# Reading a nanobody's interface with toxin Y4kP

The target is toxin Y4kP from Hyphomicrobiales: MSDRRIRWTLRALRRLDEIGAHIEQDNPAAAARVISRIVSAADMLVEQPAIGRVGRIKGTREAVLSDISYIIAYRVGRDIEILTIIHTSRRWPSAL

The starting binder is a nanobody, numbered sequentially along its chain: QVQLVESGGGLVQTGDSLRLSCAASGRIFSFMTKGWFRQAPGKERELVAAITRNGASTYYADFAKGRFTISRDNAKNMLYLRMSSLKPEDTAVYYCAAGLGASQVIYEDSYNYWGQGTQVTVSS

Predicted starting complex, target first:
Amino acid sequence: MSDRRIRWTLRALRRLDEIGAHIEQDNPAAAARVISRIVSAADMLVEQPAIGRVGRIKGTREAVLSDISYIIAYRVGRDIEILTIIHTSRRWPSAL
Amino acid sequence: QVQLVESGGGLVQTGDSLRLSCAASGRIFSFMTKGWFRQAPGKERELVAAITRNGASTYYADFAKGRFTISRDNAKNMLYLRMSSLKPEDTAVYYCAAGLGASQVIYEDSYNYWGQGTQVTVSS
Repeated sequence: MSDRRIRWTLRALRRLDEIGAHIEQDNPAAAARVISRIVSAADMLVEQPAIGRVGRIKGTREAVLSDISYIIAYRVGRDIEILTIIHTSRRWPSAL
Repeated sequence: QVQLVESGGGLVQTGDSLRLSCAASGRIFSFMTKGWFRQAPGKERELVAAITRNGASTYYADFAKGRFTISRDNAKNMLYLRMSSLKPEDTAVYYCAAGLGASQVIYEDSYNYWGQGTQVTVSS
């Protein structure tokens, strides 16, 4: 349907790697599942860019993954840009 | 963070085989689309081969079909390219690449991380 693509910022990729490493300390299977869940959710934004809520930072949107307590912060333009991944118990960044 | 380092390049003769390796760091490498690209002097960089995130599908450029094999070892965080029946036309810098782009694996902008490259030179 659309030729829109997903682009991951370096910040978002680093966050994903940090999340996986953190969870793996206690539960390697859970780490893999959480990484996969986040990546799959990001992929769906190509087809449904407006599924996330309007973000706290101007010009951004947020896809809430309540089952794992993470939020994907993203921007919709020609492409979907994944800006960062935030745990719901963490302080919100002042800029993306 | 993911970092990619290629090895196994060198000078070989027409008809030889060569195995390129890509060592990766980072926890998310195993979840990425992975590929080998090459760039000959004065030419644009082009896809050689790619393997999807789950390893279910591989893709080969026409020039690589039947001669090159991409494979991976997730436990070791490694990507490989076995090249056989090498020709002078295969002379290039070969790059390992990985990414989380949801688009087609043949496009460079689906890949977020790139190695520094390893030179392969095939003499006649």

The site combines a target strand, R5 to W8, with a helical face where hydrophobic L13, L16, I35 and V39 are bordered by acidic D17, E24 and D43. The binder's CDR1 lies on the helices, CDR2 reaches target D43, and CDR3 spans the hydrophobic patch and the strand.

All structures and binding outcomes here come from evaluating computer models, with nothing measured. Each mutant is built on and compared with the best design so far, called the reference.

## CDR3 and the neighbouring loops

Would dropping G26H with A102L from the panel mean missing a better binder?

Result: No, predicted binding declines sharply. Binder G26 in CDR1 only grazes target D17, and A102 in CDR3 skims target I6 and D43. The larger side chains may crowd these spots, but the mutant has no reliable pose to inspect.

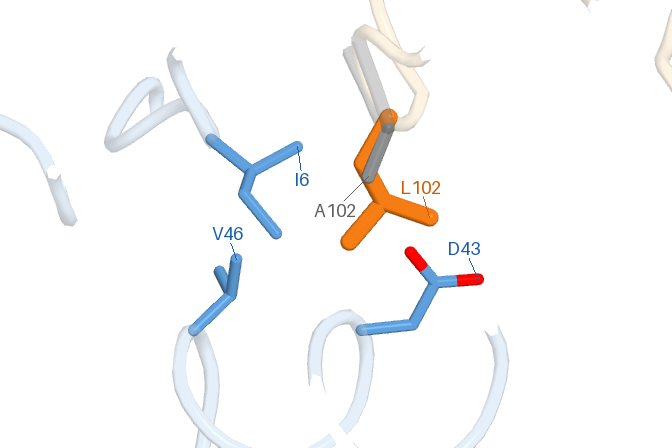
A102L beside target I6, D43 and V46, with the old side chain gray, the new one orange and target residues blue. The close-ups each come from a single predicted structure, whose polar contacts are dashed; some don't hold up in repeat predictions, and the text doesn't count them.

How does the T52I and A102T variant fare: does binding drop?

Result: No, predicted binding climbs, and this becomes the reference. Binder position 52 in CDR2 has no lasting target contact before or after, and T102 has none either. Binder Y113 gains packing on target L10, but the mutated residues' own contacts don't explain the improvement.

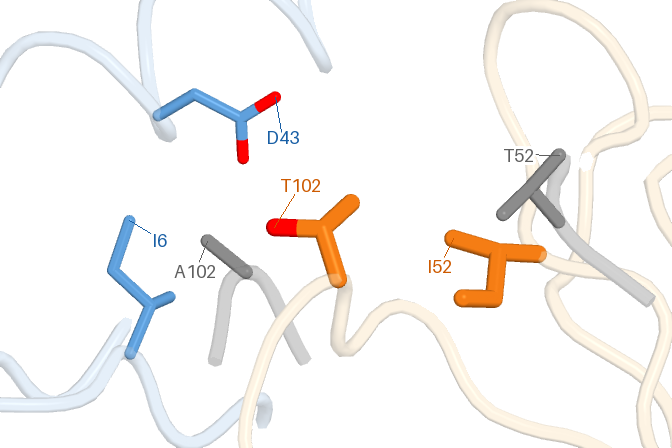
A102T and T52I, shown with target I6 and D43.

How does predicted affinity change with Y107L and N112T?

Result: It falls. In CDR3, L107 gains packing on target R5. T112 keeps the asparagine's hydrogen bond to the target's W8 backbone and its packing on L13, and adds L10. These extra contacts leave the decline unexplained.

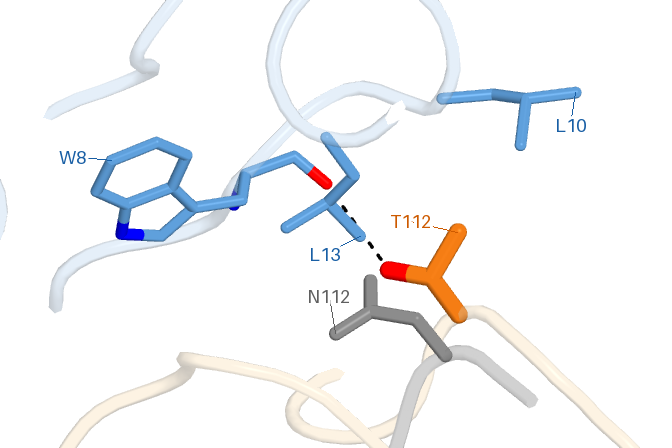
N112T beside target W8, L10 and L13.

## The approach to target D17

Suppose someone swapped in G26R and S110Y. Would that be an upgrade?

Result: No, a predicted downgrade. Binder R26 forms a salt bridge with target D17, and Y110 packs on target R5, which serine only brushed. However, binder Q1 and R27 lose their backbone hydrogen bonds to D17. The new charge pair may come at the cost of the loop's fit.

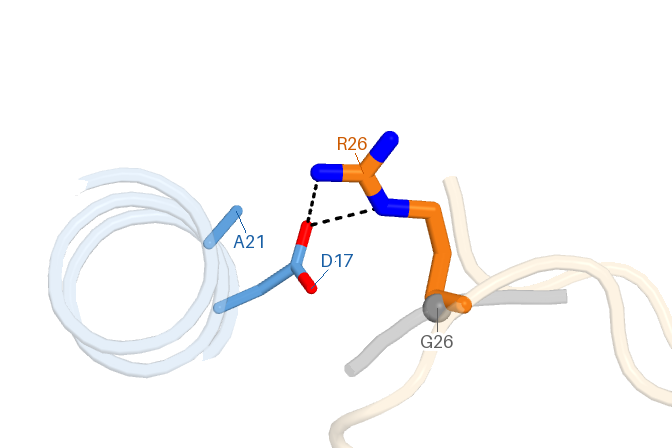
G26R beside target D17 and A21.

Does G26L with D109G improve binding?

Result: No, it makes predicted binding worse. Binder L26 hardly reaches target D17, while G109 gives up the CDR3 salt bridge to target R5. Binder Q1 also loses its bond to D17, and R27 its packing on target G20 and E24. Either mutation could be responsible.

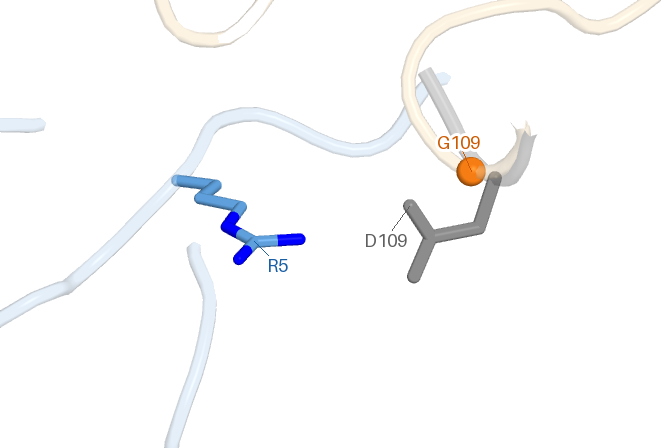
D109G beside target R5.

Plainly, does G26L with L100G help or harm?

Result: It harms predicted binding badly. Binder L26 now packs on target D17, but Q1 and I28 lose backbone bonds to that residue. In CDR3, L100 rested on target W8 and L13, and glycine leaves only glancing contacts. Emptying a hydrophobic site is a plausible cost, though G26L may contribute.

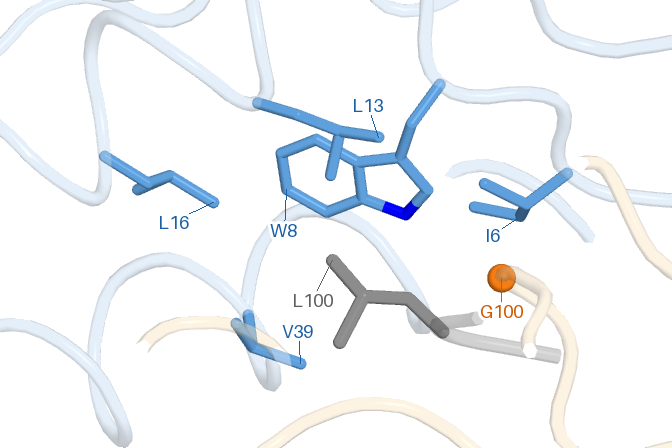
L100G among target I6, W8, L13, L16 and V39.

## CDR3 along the target's strand

Would leaving out S103G with I106E mean missing a better binder?

Result: Yes, it is predicted to bind better and becomes the reference. Binder position 103 still just grazes target R5, and 106 still has no stable contact. The change appears at binder T102, which now packs on target I6 and hydrogen-bonds to its backbone, including a backbone-to-backbone link. Glycine's flexibility may let the loop settle against the strand, though E106 could also matter.

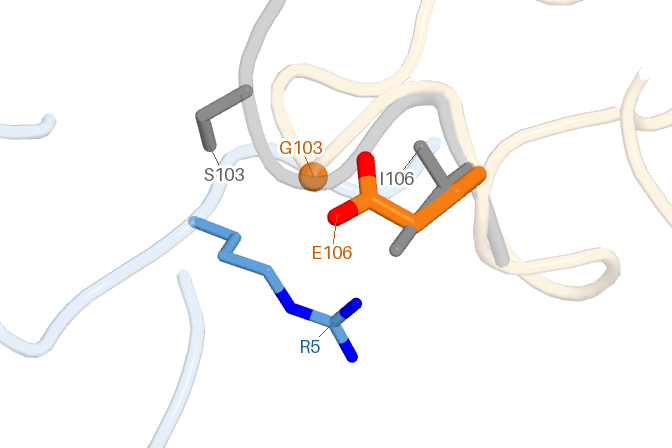
S103G and I106E with target R5, the old binder overlaid on the new pose.

Does binding drop in the variant with I28L, Q104G, Y107L and N112S?

Result: No, predicted binding climbs, and all four mutations enter the reference. Binder L28 keeps isoleucine's packing on target L13, L16, D17 and I35, without the backbone bond to D17. Next door, R27 trades its own backbone bond for side-chain bonding to D17, including a salt bridge.

In CDR3, G104 brushes target R5 and L107 packs on it, while S112 gives up the bond to target W8. Y107L also appeared in a losing mutant, so the credit belongs to the combination.

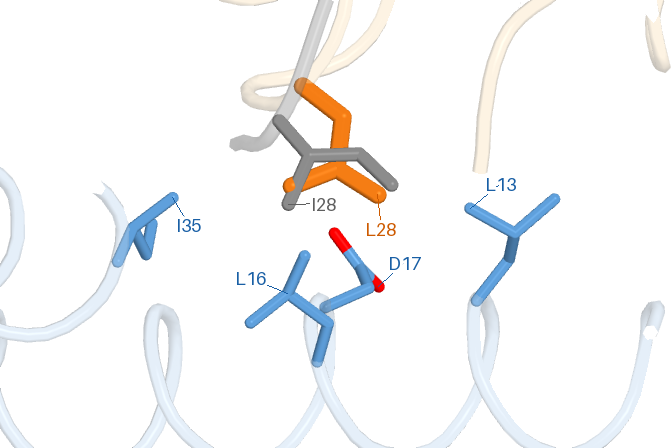
I28L among target L13, L16, D17 and I35.

What happens to predicted affinity with T102L, G103E, V105I and Y113E?

Result: It falls. Binder L102 packs on target D43 and loses threonine's bonds to target I6. E103 packs on target R5, and position 105 stays out of steady contact. E113 largely gives up tyrosine's packing on target L13, and binder L28 loses that contact too. The strand attachment and the hydrophobic patch probably both suffer.

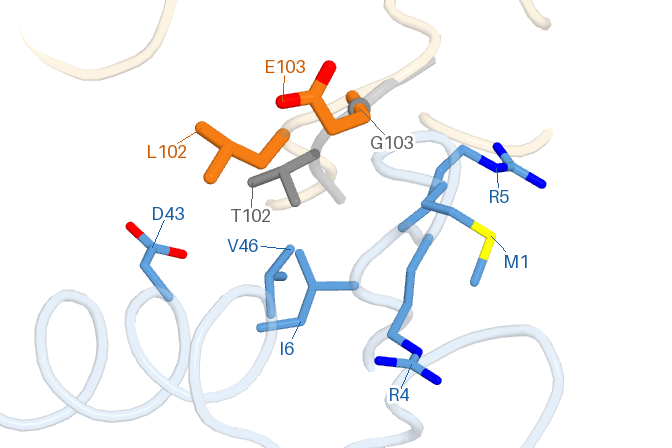
T102L and G103E near target R5, I6, D43 and V46.

## The charged rim

Would swapping in R53Y and N54I be an upgrade?

Result: No, a predicted downgrade. In CDR2, Y53 replaces the salt bridge to target D43 with a hydrogen bond to target S36 and packing on V39. Position 54 only skims D43 either way. Binder T102 also loosens its hold on target I6. The neutral contacts seem a poor exchange for the charge pair.

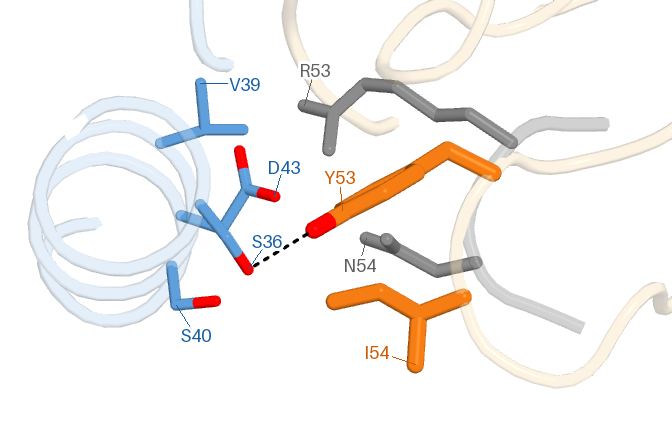
R53Y and N54I near target S36, V39, S40 and D43.

Does L107I with D109G improve binding?

Result: No, predicted binding is worse. Both binder positions withdraw from target R5: I107 makes only slight contact where leucine packed, and G109 cannot form the salt bridge. These losses may matter, as may glycine's effect on the loop's shape.

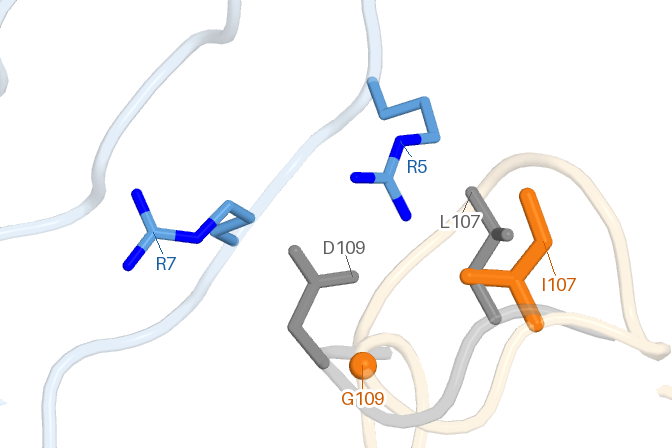
L107I and D109G near target R5 and R7.

Does R27K with F31Y help or harm?

Result: It harms predicted binding severely. Binder R27 formed salt bridges with target D17 and E24 while lying across G20 and A21. Lysine keeps the E24 bridge but holds D17 only by a backbone bond, suggesting that arginine's broad, forked tip suits this spot. Y31 retains phenylalanine's packing on target A32 and I35, though its added hydroxyl could carry a cost.

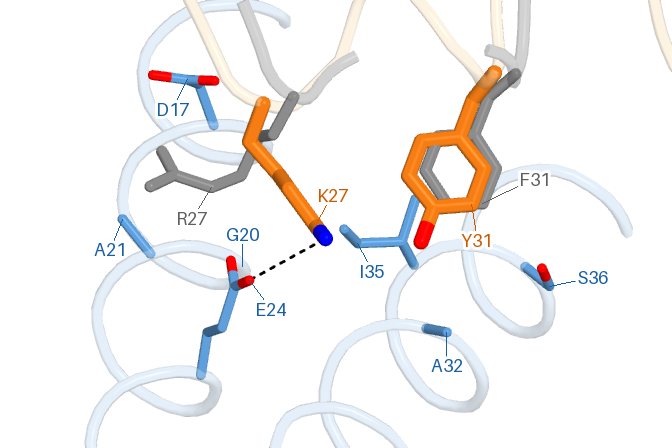
R27K and F31Y near target D17, G20, A21, E24, A32 and I35.

If L107K with D109N were dropped, would a better binder be missed?

Result: No, it is predicted to bind about the same, and the reference stays. Binder K107 only grazes target R5, and N109 loses the salt bridge. Similar losses accompanied a decline with L107I and D109G, so these contacts alone cannot explain both outcomes. The bridge appears dispensable in some settings.

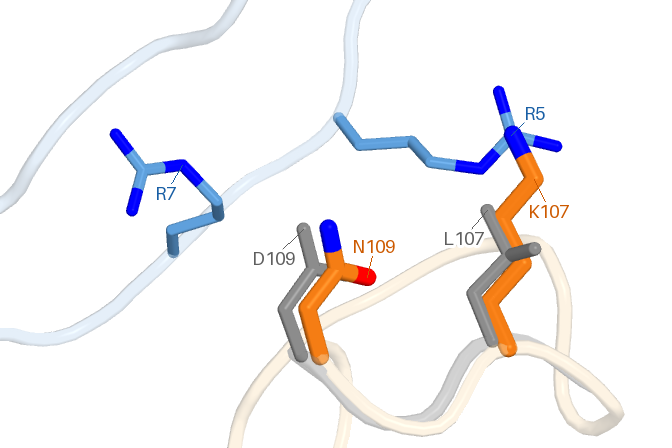
D109N and L107K near target R5 and R7.

## The hydrophobic patch and its borders

How does S112V with Y113F fare: does binding drop?

Result: Yes, predicted binding drops. Binder V112 and F113 both pack on target L10 and L13, where serine made little contact and tyrosine packed on L13. Meanwhile, binder L107 slips off target R5. More hydrophobic contact brings no benefit here, and the reason is unclear.

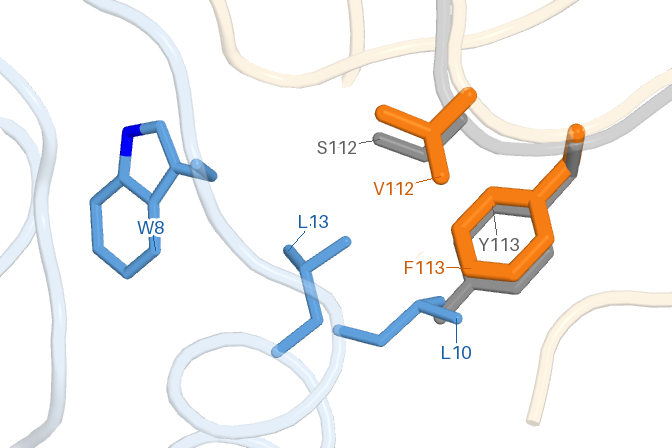
S112V and Y113F beside target W8, L10 and L13.

Which way does predicted affinity move with F31Y, T102A, L107G and D109L?

Result: It falls. Binder Y31 keeps its packing partners. A102 retains packing and the backbone-to-backbone link with target I6, but lacks threonine's hydroxyl bond. G107 and L109 lose their hold on target R5, as does binder S110. The weakening is spread along the strand, so no single mutation can be blamed.

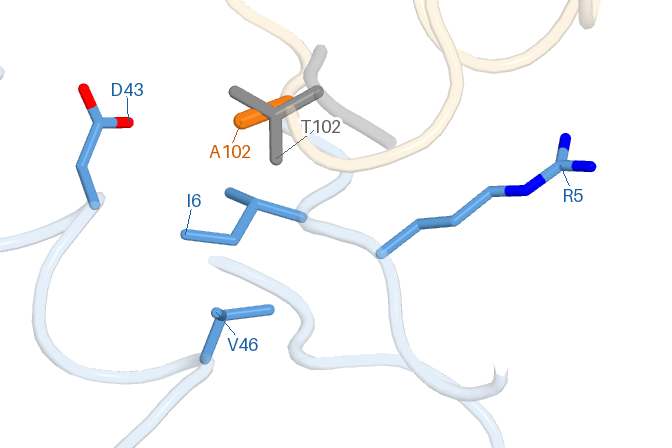
T102A near target R5, I6, D43 and V46.

Suppose R27F, T102I, D109N and S112R went in together. Would that be an upgrade?

Result: No, a large predicted downgrade. No dependable pose emerges, so any explanation is inference. Binder F27 cannot pair with the target's acids, I102 has no hydroxyl for target I6, N109 removes a charge opposite target R5, and R112 puts one beside target L10 and L13.

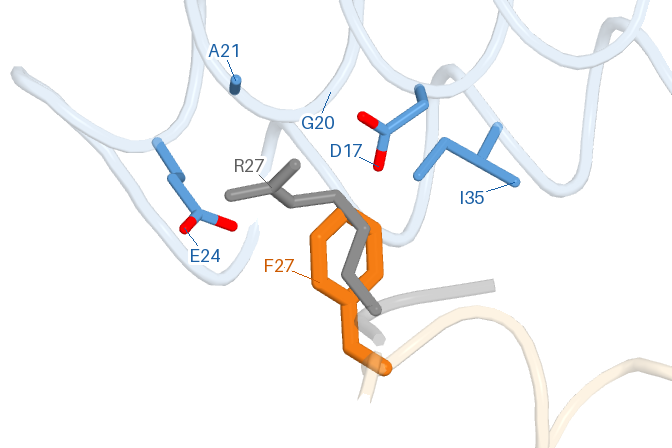
R27F near target D17, G20, A21, E24 and I35, with the mutant overlaid on the reference's pose.

Does R53N with G104F improve binding?

Result: No, it makes predicted binding worse. Binder N53 loses the salt bridge to target D43 and finds no replacement. F104, for all its size, only brushes target R5, as glycine did. Together with the R53Y mutant, this suggests that the arginine is useful, though neither isolates it.

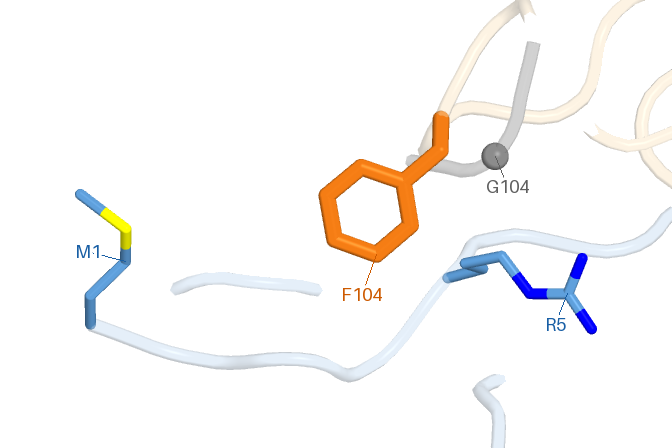
G104F near target M1 and R5.

Plainly, does L100N with L107I help or harm?

Result: It harms predicted binding greatly, and the pose becomes too uncertain to read. Binder L100 packed on target W8, L13 and V39, a greasy setting ill suited to asparagine's polar amide. L107I also alters a contact with target R5, but the similarly steep decline in the L100G mutant points toward position 100.

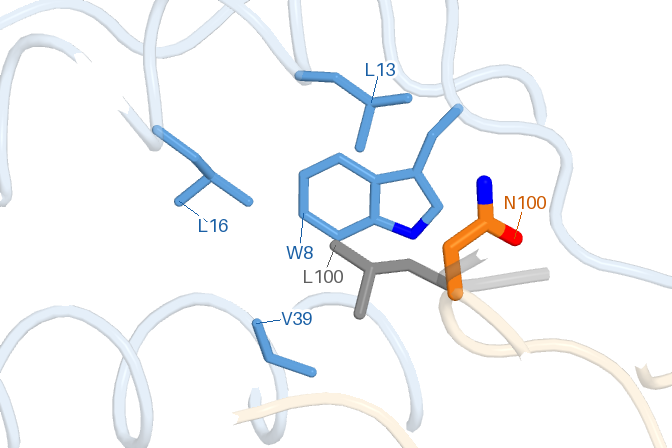
L100N among target W8, L13, L16 and V39.

## The whole interface

The best design carries I28L, T52I, A102T, S103G, Q104G, I106E, Y107L and N112S. It is predicted to bind far better than the start, with a confidently modelled interface.

Its sequence is: QVQLVESGGGLVQTGDSLRLSCAASGRLFSFMTKGWFRQAPGKERELVAAIIRNGASTYYADFAKGRFTISRDNAKNMLYLRMSSLKPEDTAVYYCAAGLGTGGVELEDSYSYWGQGTQVTVSS

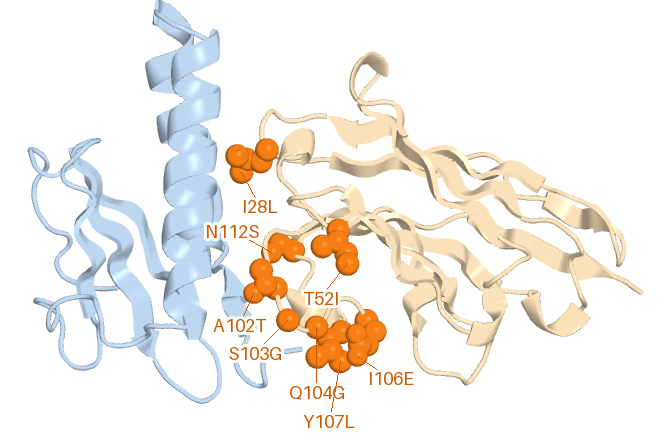
The final complex, with the target pale blue, the binder pale orange and side chains that differ from the start as orange spheres.

Because mutations always came in groups, preferences at single positions are inferences. The predictions favor hydrophobic side chains over the target's central patch: binder L100 on W8, L13 and V39, L28 on L13, L16 and I35, F31 on A32 and I35, and Y113 on L13. At the acidic rim they favor arginines, with binder R27 pairing with target D17 and E24, and R53 with target D43.

Along the strand, they favor threonine at binder 102, hydrogen-bonded to the target's I6 backbone and followed by glycines at 103 and 104. Binder L107, D109 and S110 surround target R5, although lysine at 107 with asparagine at 109 is tolerated. Small serine suffices at 112.

The predictions argue against replacing binder G26 with anything bulky, putting glycine or a polar residue at 100, using large hydrophobic residues at 102, or exchanging either rim arginine. Added contacts often accompany weaker predicted binding, so check what each one displaces.